The starting design is an 89-residue helical minibinder set against a bacterial protein predicted to be a dehydrogenase.

Target sequence: MDKIRLTHIGLGRWGFDWARDILPGHPDVEVVAYVDSDEAALRRVQKELGASPGICFAETRAALRSVASDGVVICLPIALHAPVAREALQAGRHVVVEKPFTATLQEAHELADLAEARRRVLMVSQNYRYFPAPVMAAEFVRQGHFGKLSQIKIDFRRNAPVEGHNYWALRNPLLVDMAVHHYDLVRMVVGEDPVELSCRSWNPPGSPFTGDPCGAIVLTFPNGVAVSYRGSWLDQGPQTAWAGEWQMDFERGSVLWTSRADRPNSLARERFATKRPNAEIEVQTLPRMPLYGRKGVLAAFATVIRTGREPPDFPSGRSNIATLAIIEAALKSSAATGASQCLADVLASTSKAGVRR

Starting design: SFFFFFFFKSAPSMIKYFVAVAKQYEEELKRAKEEGDKEGFMEVMEDFIEFMEEVEEELKLRFGDEEGLEKLKNLIEYFLKRAEEIEKR

Predicted starting complex, target first:
Amino acid sequence: MDKIRLTHIGLGRWGFDWARDILPGHPDVEVVAYVDSDEAALRRVQKELGASPGICFAETRAALRSVASDGVVICLPIALHAPVAREALQAGRHVVVEKPFTATLQEAHELADLAEARRRVLMVSQNYRYFPAPVMAAEFVRQGHFGKLSQIKIDFRRNAPVEGHNYWALRNPLLVDMAVHHYDLVRMVVGEDPVELSCRSWNPPGSPFTGDPCGAIVLTFPNGVAVSYRGSWLDQGPQTAWAGEWQMDFERGSVLWTSRADRPNSLARERFATKRPNAEIEVQTLPRMPLYGRKGVLAAFATVIRTGREPPDFPSGRSNIATLAIIEAALKSSAATGASQCLADVLASTSKAGVRR
Amino acid sequence: SFFFFFFFKSAPSMIKYFVAVAKQYEEELKRAKEEGDKEGFMEVMEDFIEFMEEVEEELKLRFGDEEGLEKLKNLIEYFLKRAEEIEKR
Repeated sequence: MDKIRLTHIGLGRWGFDWARDILPGHPDVEVVAYVDSDEAALRRVQKELGASPGICFAETRAALRSVASDGVVICLPIALHAPVAREALQAGRHVVVEKPFTATLQEAHELADLAEARRRVLMVSQNYRYFPAPVMAAEFVRQGHFGKLSQIKIDFRRNAPVEGHNYWALRNPLLVDMAVHHYDLVRMVVGEDPVELSCRSWNPPGSPFTGDPCGAIVLTFPNGVAVSYRGSWLDQGPQTAWAGEWQMDFERGSVLWTSRADRPNSLARERFATKRPNAEIEVQTLPRMPLYGRKGVLAAFATVIRTGREPPDFPSGRSNIATLAIIEAALKSSAATGASQCLADVLASTSKAGVRR
Repeated sequence: SFFFFFFFKSAPSMIKYFVAVAKQYEEELKRAKEEGDKEGFMEVMEDFIEFMEEVEEELKLRFGDEEGLEKLKNLIEYFLKRAEEIEKR
């Protein structure tokens, strides 16, 4: 099959990681142009990756006009996600954009509407969805192997990011920057969106963080499932994998899993175990995924472009609105000392809101 | 990580867990080698060594099983030798 031609927009630290480790040699996509306003970033892809200067551009418009492409991959600061995605969609390109999707729910709605009107794919790179353990966890819920799911508990524990990481300066290092992965995974694994949540966050005395590095959330779902999430950037005990430690309780057993090792492309922390009543825990063989993580994102992007069919677990811009609503509800709940938030009200407050300038 | 360790009732079950996870690390090392990813190989190896140390410590602390501990140490040596062979390919 012909490869999907991509313009790569954004070559900061994470964008360069995409350019070096994810995009080269991918069976479904190829990079046909690079965009970054920072000349040093463009020189880096030329020097280290052999990119021709003739396909390197300071501006998105110049790249899209000069080089034919099917879509774009966007790895930019969040404030630039919506305007750049809009420009690409208006230029007739499919879009995959890094998480978090947009700065506001209104921007997310506008982009989803635009993508649908232009009949273009808009995908959010929720790459945690494309690892073996959470895929198997979602399958266990969907197939009913242990009966109905009743509850999930999730624990995320890290002890301050490594030097050179800007987590300490973030306003919402846990509830927004990190936990967006966990909210999105909960939606995929449960197979439904939450209806209500309550959230507290806190910043312990002496912490190096500007915003709250710790938090706890209870999510409830229409099917009766309850999820408890606790996260910390200041945990001095054993560290978790990035997707956290998950225990899922069903009518006839439990599932325990972790996912997402320290190295973004490693499968070393993909672990899935079952526990039946009165039996020992059993580690299960995970599904083989030739393309996973961000490579899995690109494979799914290409497949939807080629077929026109979005599978149920596809992290479209439209679907990701529910993940962003959890973020907003969590922030509102925490600001109101844990007061319960209705997700439908959060979503309604942004639909058809007045024009903003 | 201690998360899975709380569910084991015996040293043999923890050793079975060790073997299952060690095989996953081995496949990761093979993939990194096939892709020419030297930095990735080293990072996986460091994580694997940390995992070996965690299991050894927990098996000793939770069960005090000298026979189980000796078997685990032999398995650790076995997987370290295999990792070296993969690196040389």

All structures here are computed, and each effect on binding reflects a prediction model's judgment of the interface rather than a measurement. Below, residues numbered above 89 belong to the target, and the rest to the binder.

The first helix lays F3, F4 and F7 across target strands around L256 and T258. The second runs past V283, R271 and L267, while D37 and E43 form salt bridges with R263 in a target loop. This design begins as the current lead.

Problem: A20, in the second helix, rests against the target's V283. What does A20G do?

Solution: The design is far less likely to bind, by the model, and cannot be placed reliably. Glycine removes a methyl group and favors helices less than alanine, and either change could be responsible.

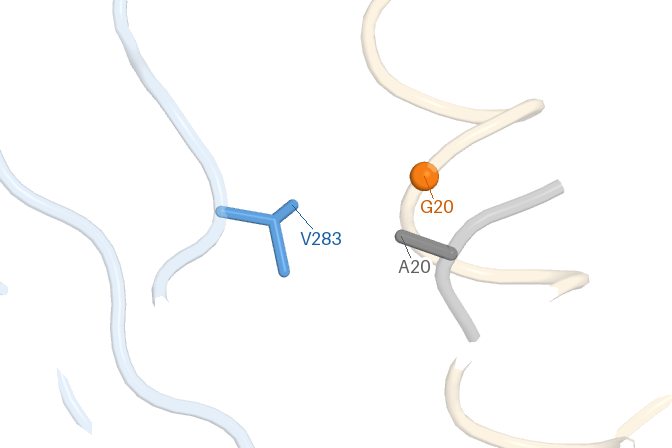
A20G beside V283, with the old side chain gray, the new one orange and target residues blue. The close-ups each come from a single predicted structure, whose polar contacts are dashed; some don't hold up in repeat predictions, and the text doesn't count them.

Problem: Loop residue K9 lies against E280, while E28 contacts L267 and hydrogen-bonds to its backbone. How do K9R and E28A fare together?

Solution: Predicted binding is reduced. R9 only grazes E280 and A28 loses hold of the target, although R31 picks up M289 and P290. The lost backbone bond may matter, but the two mutations cannot be separated.

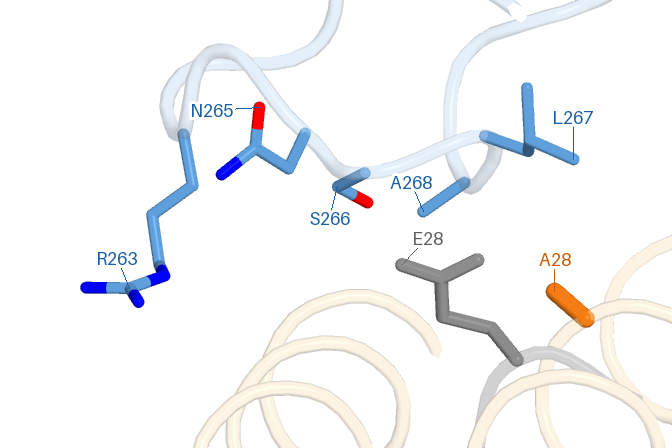
E28A near the target's R263, N265, S266, L267 and A268.

Problem: F7 sits on L256 and I281, and R31 hydrogen-bonds to Y292. What follows from F7L with R31I?

Solution: The pair is expected to hurt, and the binder's position becomes uncertain. Leucine offers less surface than phenylalanine, and isoleucine cannot make arginine's hydrogen bond; either might contribute.

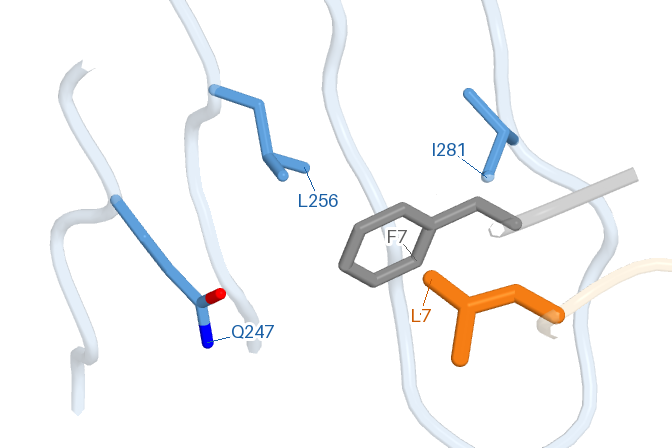
F7L with the target's Q247, L256 and I281.

Problem: Y25 leans on A268, and D47 in the third helix brushes A268 and R269. What about Y25I with D47G?

Solution: By the model, this design is less likely to bind, and no dependable arrangement emerges. Losing the ring, losing an acid near R269 and putting glycine in a helix are all possible causes.

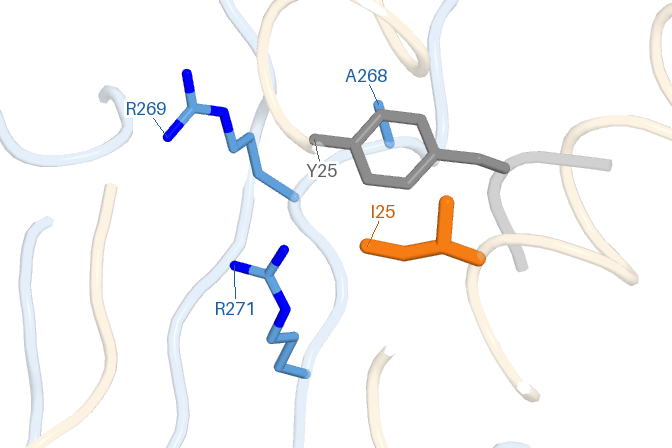
Y25I with the target's A268, R269 and R271.

Problem: F3 spreads over E245, W246, L256 and T258, and Y25 meets A268. How does F3V with Y25D compare?

Solution: Predicted binding is reduced. V3 just skims E245, while F4 loses A273 and V21 loses R271. D25 gains a salt bridge to R271, and E39 and D47 reach R263 and R269. These gains apparently cannot replace the lost packing, though neither mutation is isolated.

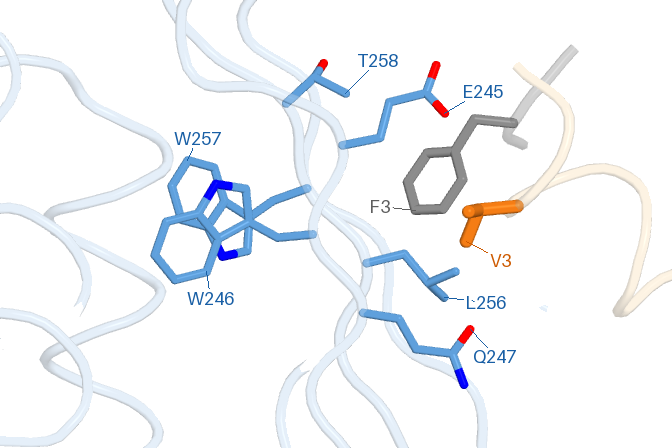
F3V over the target's E245, W246, L256 and T258.

Problem: E35, in the second helix, has no lasting contact with the target. Does E35R matter?

Solution: It is expected to hurt. R35 also stays clear, while E50 pairs with R269 and F51 meets R271. The contacts do not explain the loss.

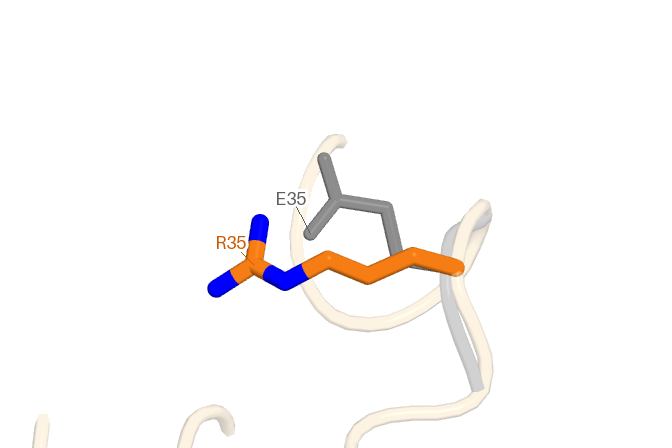
E35R, with the old binder laid onto the new pose and no target residue close enough to draw.

Problem: R31 hydrogen-bonds to Y292. What does R31L do alone?

Solution: Predicted binding is reduced, and the model cannot settle on a placement. Like isoleucine earlier, leucine lacks arginine's reach and polar tip, which suggests that this position benefits from them.

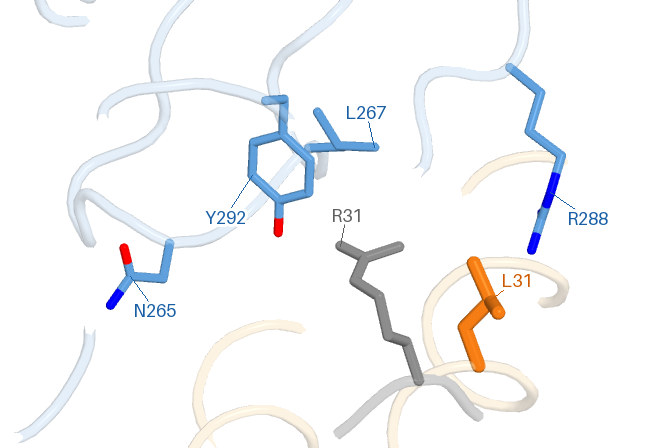
R31L near the target's N265, L267, R288 and Y292.

Problem: S1, at the start of the chain, lightly touches R157, Q239 and E245. What comes of S1M?

Solution: The design is much less likely to bind, by the model, with no trustworthy placement. A long, nonpolar side chain may suit these polar neighbors poorly, but such faint contacts hardly explain so large an effect.

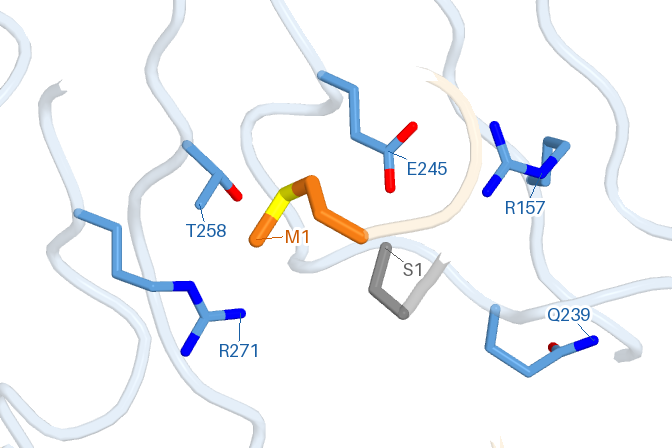
S1M near the target's R157, Q239, E245, T258 and R271.

Problem: F8, in the loop after the first helix, grazes E280 and I281. What is the effect of F8V?

Solution: Predicted binding is greatly improved, and this design becomes the current lead. V8 only brushes I281, so new contacts do not account for it. Perhaps a smaller side chain lets the loop settle more easily.

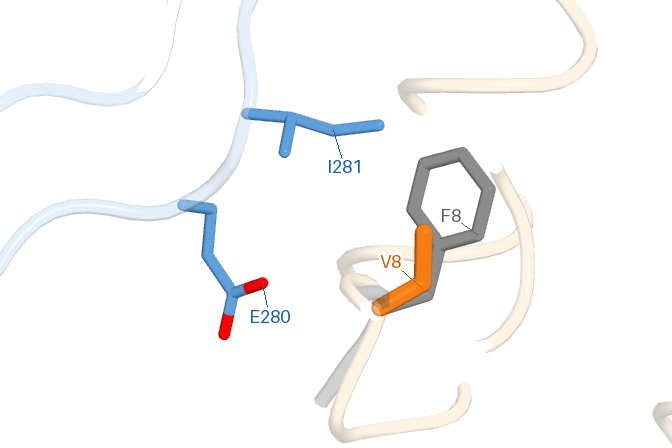
F8V beside the target's E280 and I281.

Problem: In the current lead, S13 rests against E280, and G40 has no consistent target contact. What do S13G and G40N do together?

Solution: They are expected to help, and both are carried forward. N40 lies against R263. G13 hardly reaches E280, but the backbones of K9 and S10 now hydrogen-bond to it. Glycine may let the loop approach while asparagine adds contact elsewhere, though the credit cannot be divided.

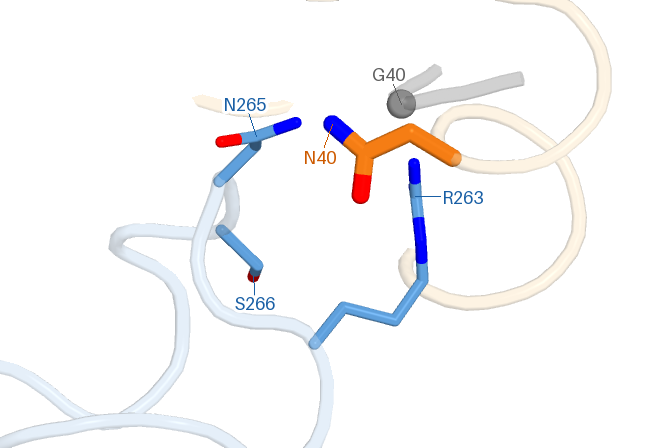
G40N with the target's R263, N265 and S266.

Problem: V21, in the second helix, presses against R271. How does V21A fare?

Solution: It is expected to hurt. A21 scarcely reaches R271, although Y17 gains a hydrogen bond to that arginine. Valine's extra carbons probably cover the nonpolar stem of R271 in a way alanine cannot.

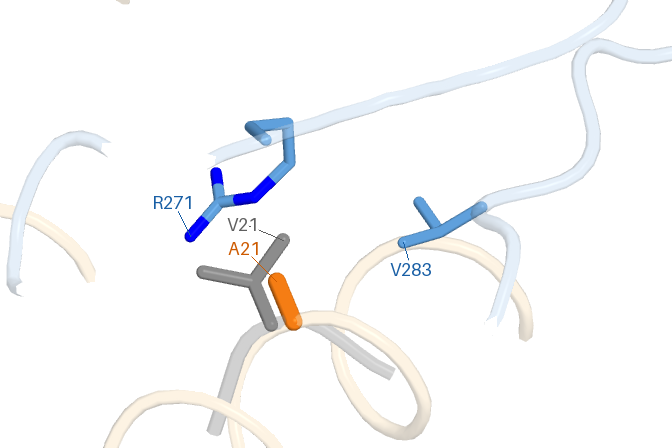
V21A with the target's R271 and V283.

Problem: F7 covers L256 and I281. What happens with F7Q?

Solution: The model finds this design less likely to bind. Q7 touches the same residues, but a polar amide is probably a poor partner for them. The earlier design carrying F7L also fell behind, consistent with a preference for a large, nonpolar ring.

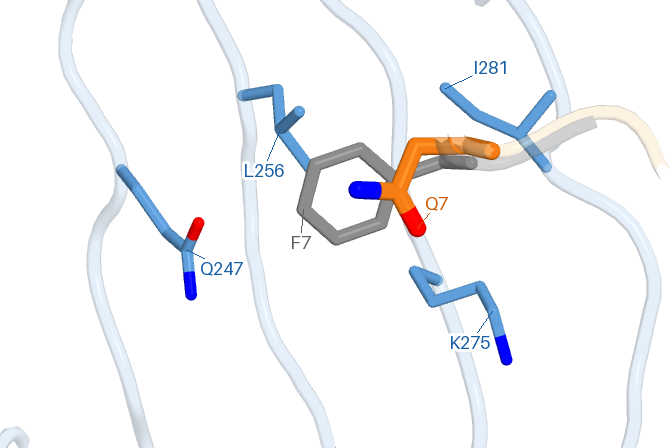
F7Q among the target's Q247, L256, K275 and I281.

Problem: E43, in the third helix, lies along R263 and forms a salt bridge with it. What does E43Y bring?

Solution: Predicted binding is improved, giving a new current lead. Y43 nestles against A261, D262, R263, S266 and A268 and hydrogen-bonds to the backbone of D262. A broad ring with a hydroxyl tip seems to fit this loop well enough to outweigh the lost charge pair.

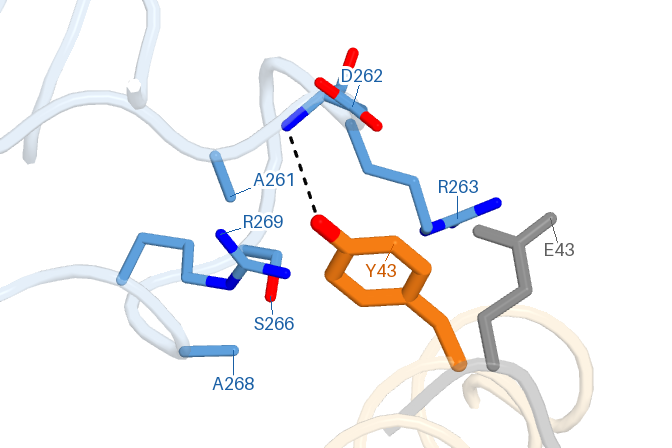
E43Y against the target's A261, D262, R263, S266 and A268.

Problem: Y43 spans that loop and bonds to the D262 backbone. What about Y43M?

Solution: This mutation is expected to hurt. M43 keeps only R263, and N40 loses its contact and hydrogen bond with S266. Hydrophobicity alone appears insufficient, so tyrosine's shape, its hydroxyl or both probably matter.

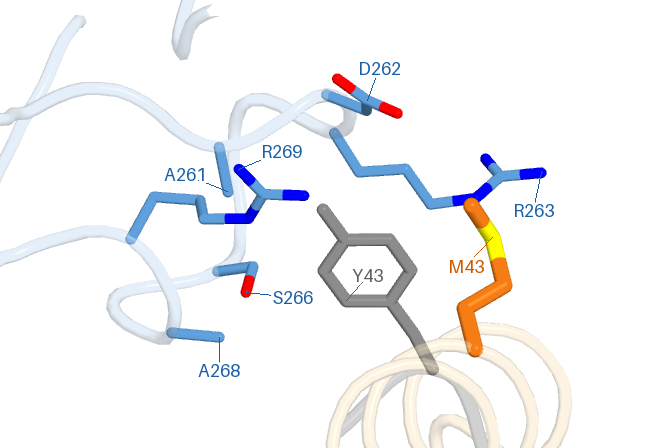
Y43M against the target's A261, D262, R263, S266 and A268.

Problem: In the current lead, Y17 rests on V283. What does Y17F change?

Solution: Predicted binding is essentially unchanged, and Y17 stays. F17 keeps the V283 contact, suggesting that the ring does the work and the hydroxyl adds little.

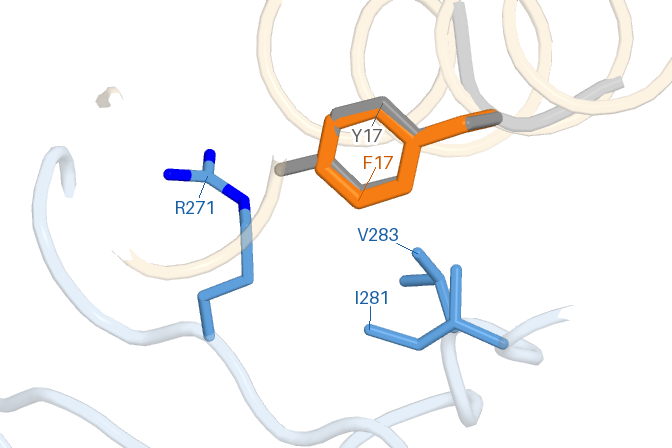
Y17F near the target's R271, I281 and V283.

Problem: F51, in the third helix, makes no persistent contact with the target. How does F51L compare?

Solution: The design is about as likely to bind, by the model, so the current lead stands. L51 also stays off the target, while V21 gains contact with V283. Either nonpolar side chain seems acceptable at position 51.

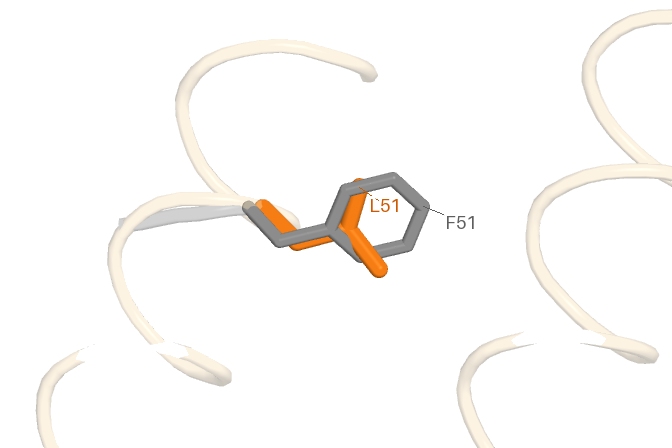
F51L, with no target residue close enough to draw.

The best design overall carries F8V, S13G, G40N and E43Y. Its interface is confidently modelled, and its predicted binding is far better than that of the starting design.

Final design: SFFFFFFVKSAPGMIKYFVAVAKQYEEELKRAKEEGDKENFMYVMEDFIEFMEEVEEELKLRFGDEEGLEKLKNLIEYFLKRAEEIEKR

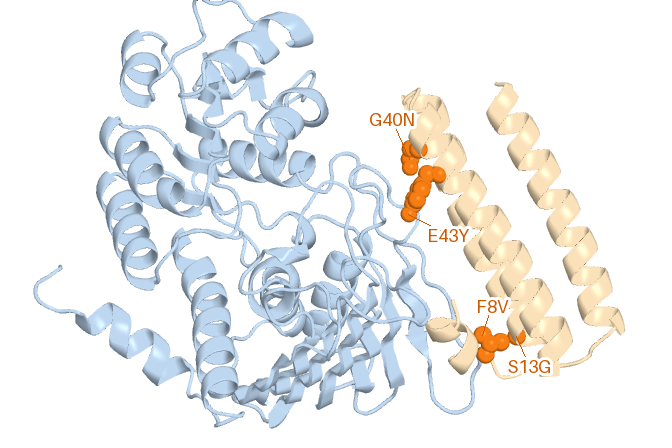
The whole final complex, with the target pale blue, the binder pale orange and side chains that differ from the start as orange spheres.

What does this target want from a binder? On its strands, the predictions favor nonpolar coverage: phenylalanines at binder positions 3, 4 and 7 around L256, T258 and I281, an aromatic ring at 17 and alanine at 20 against V283, and valine at 21 against R271. In the binder's first loop they favor valine over phenylalanine at 8, with the backbone of 9 and 10 hydrogen-bonding to E280.

At the target loop around R263, the predictions favor tyrosine at 43, which combines broad contact with a bond to the backbone. N40, introduced together with G13, hydrogen-bonds to S266. Acidic D37 and E39 pair with R263 and D47 with R269, though none of these acids is tested alone.

The predictions argue against shrinking 20 or 21, putting glutamine at 7, replacing R31 with an aliphatic residue, and placing methionine at 1 or 43. They also disfavor arginine at 35, even though it lies away from the target.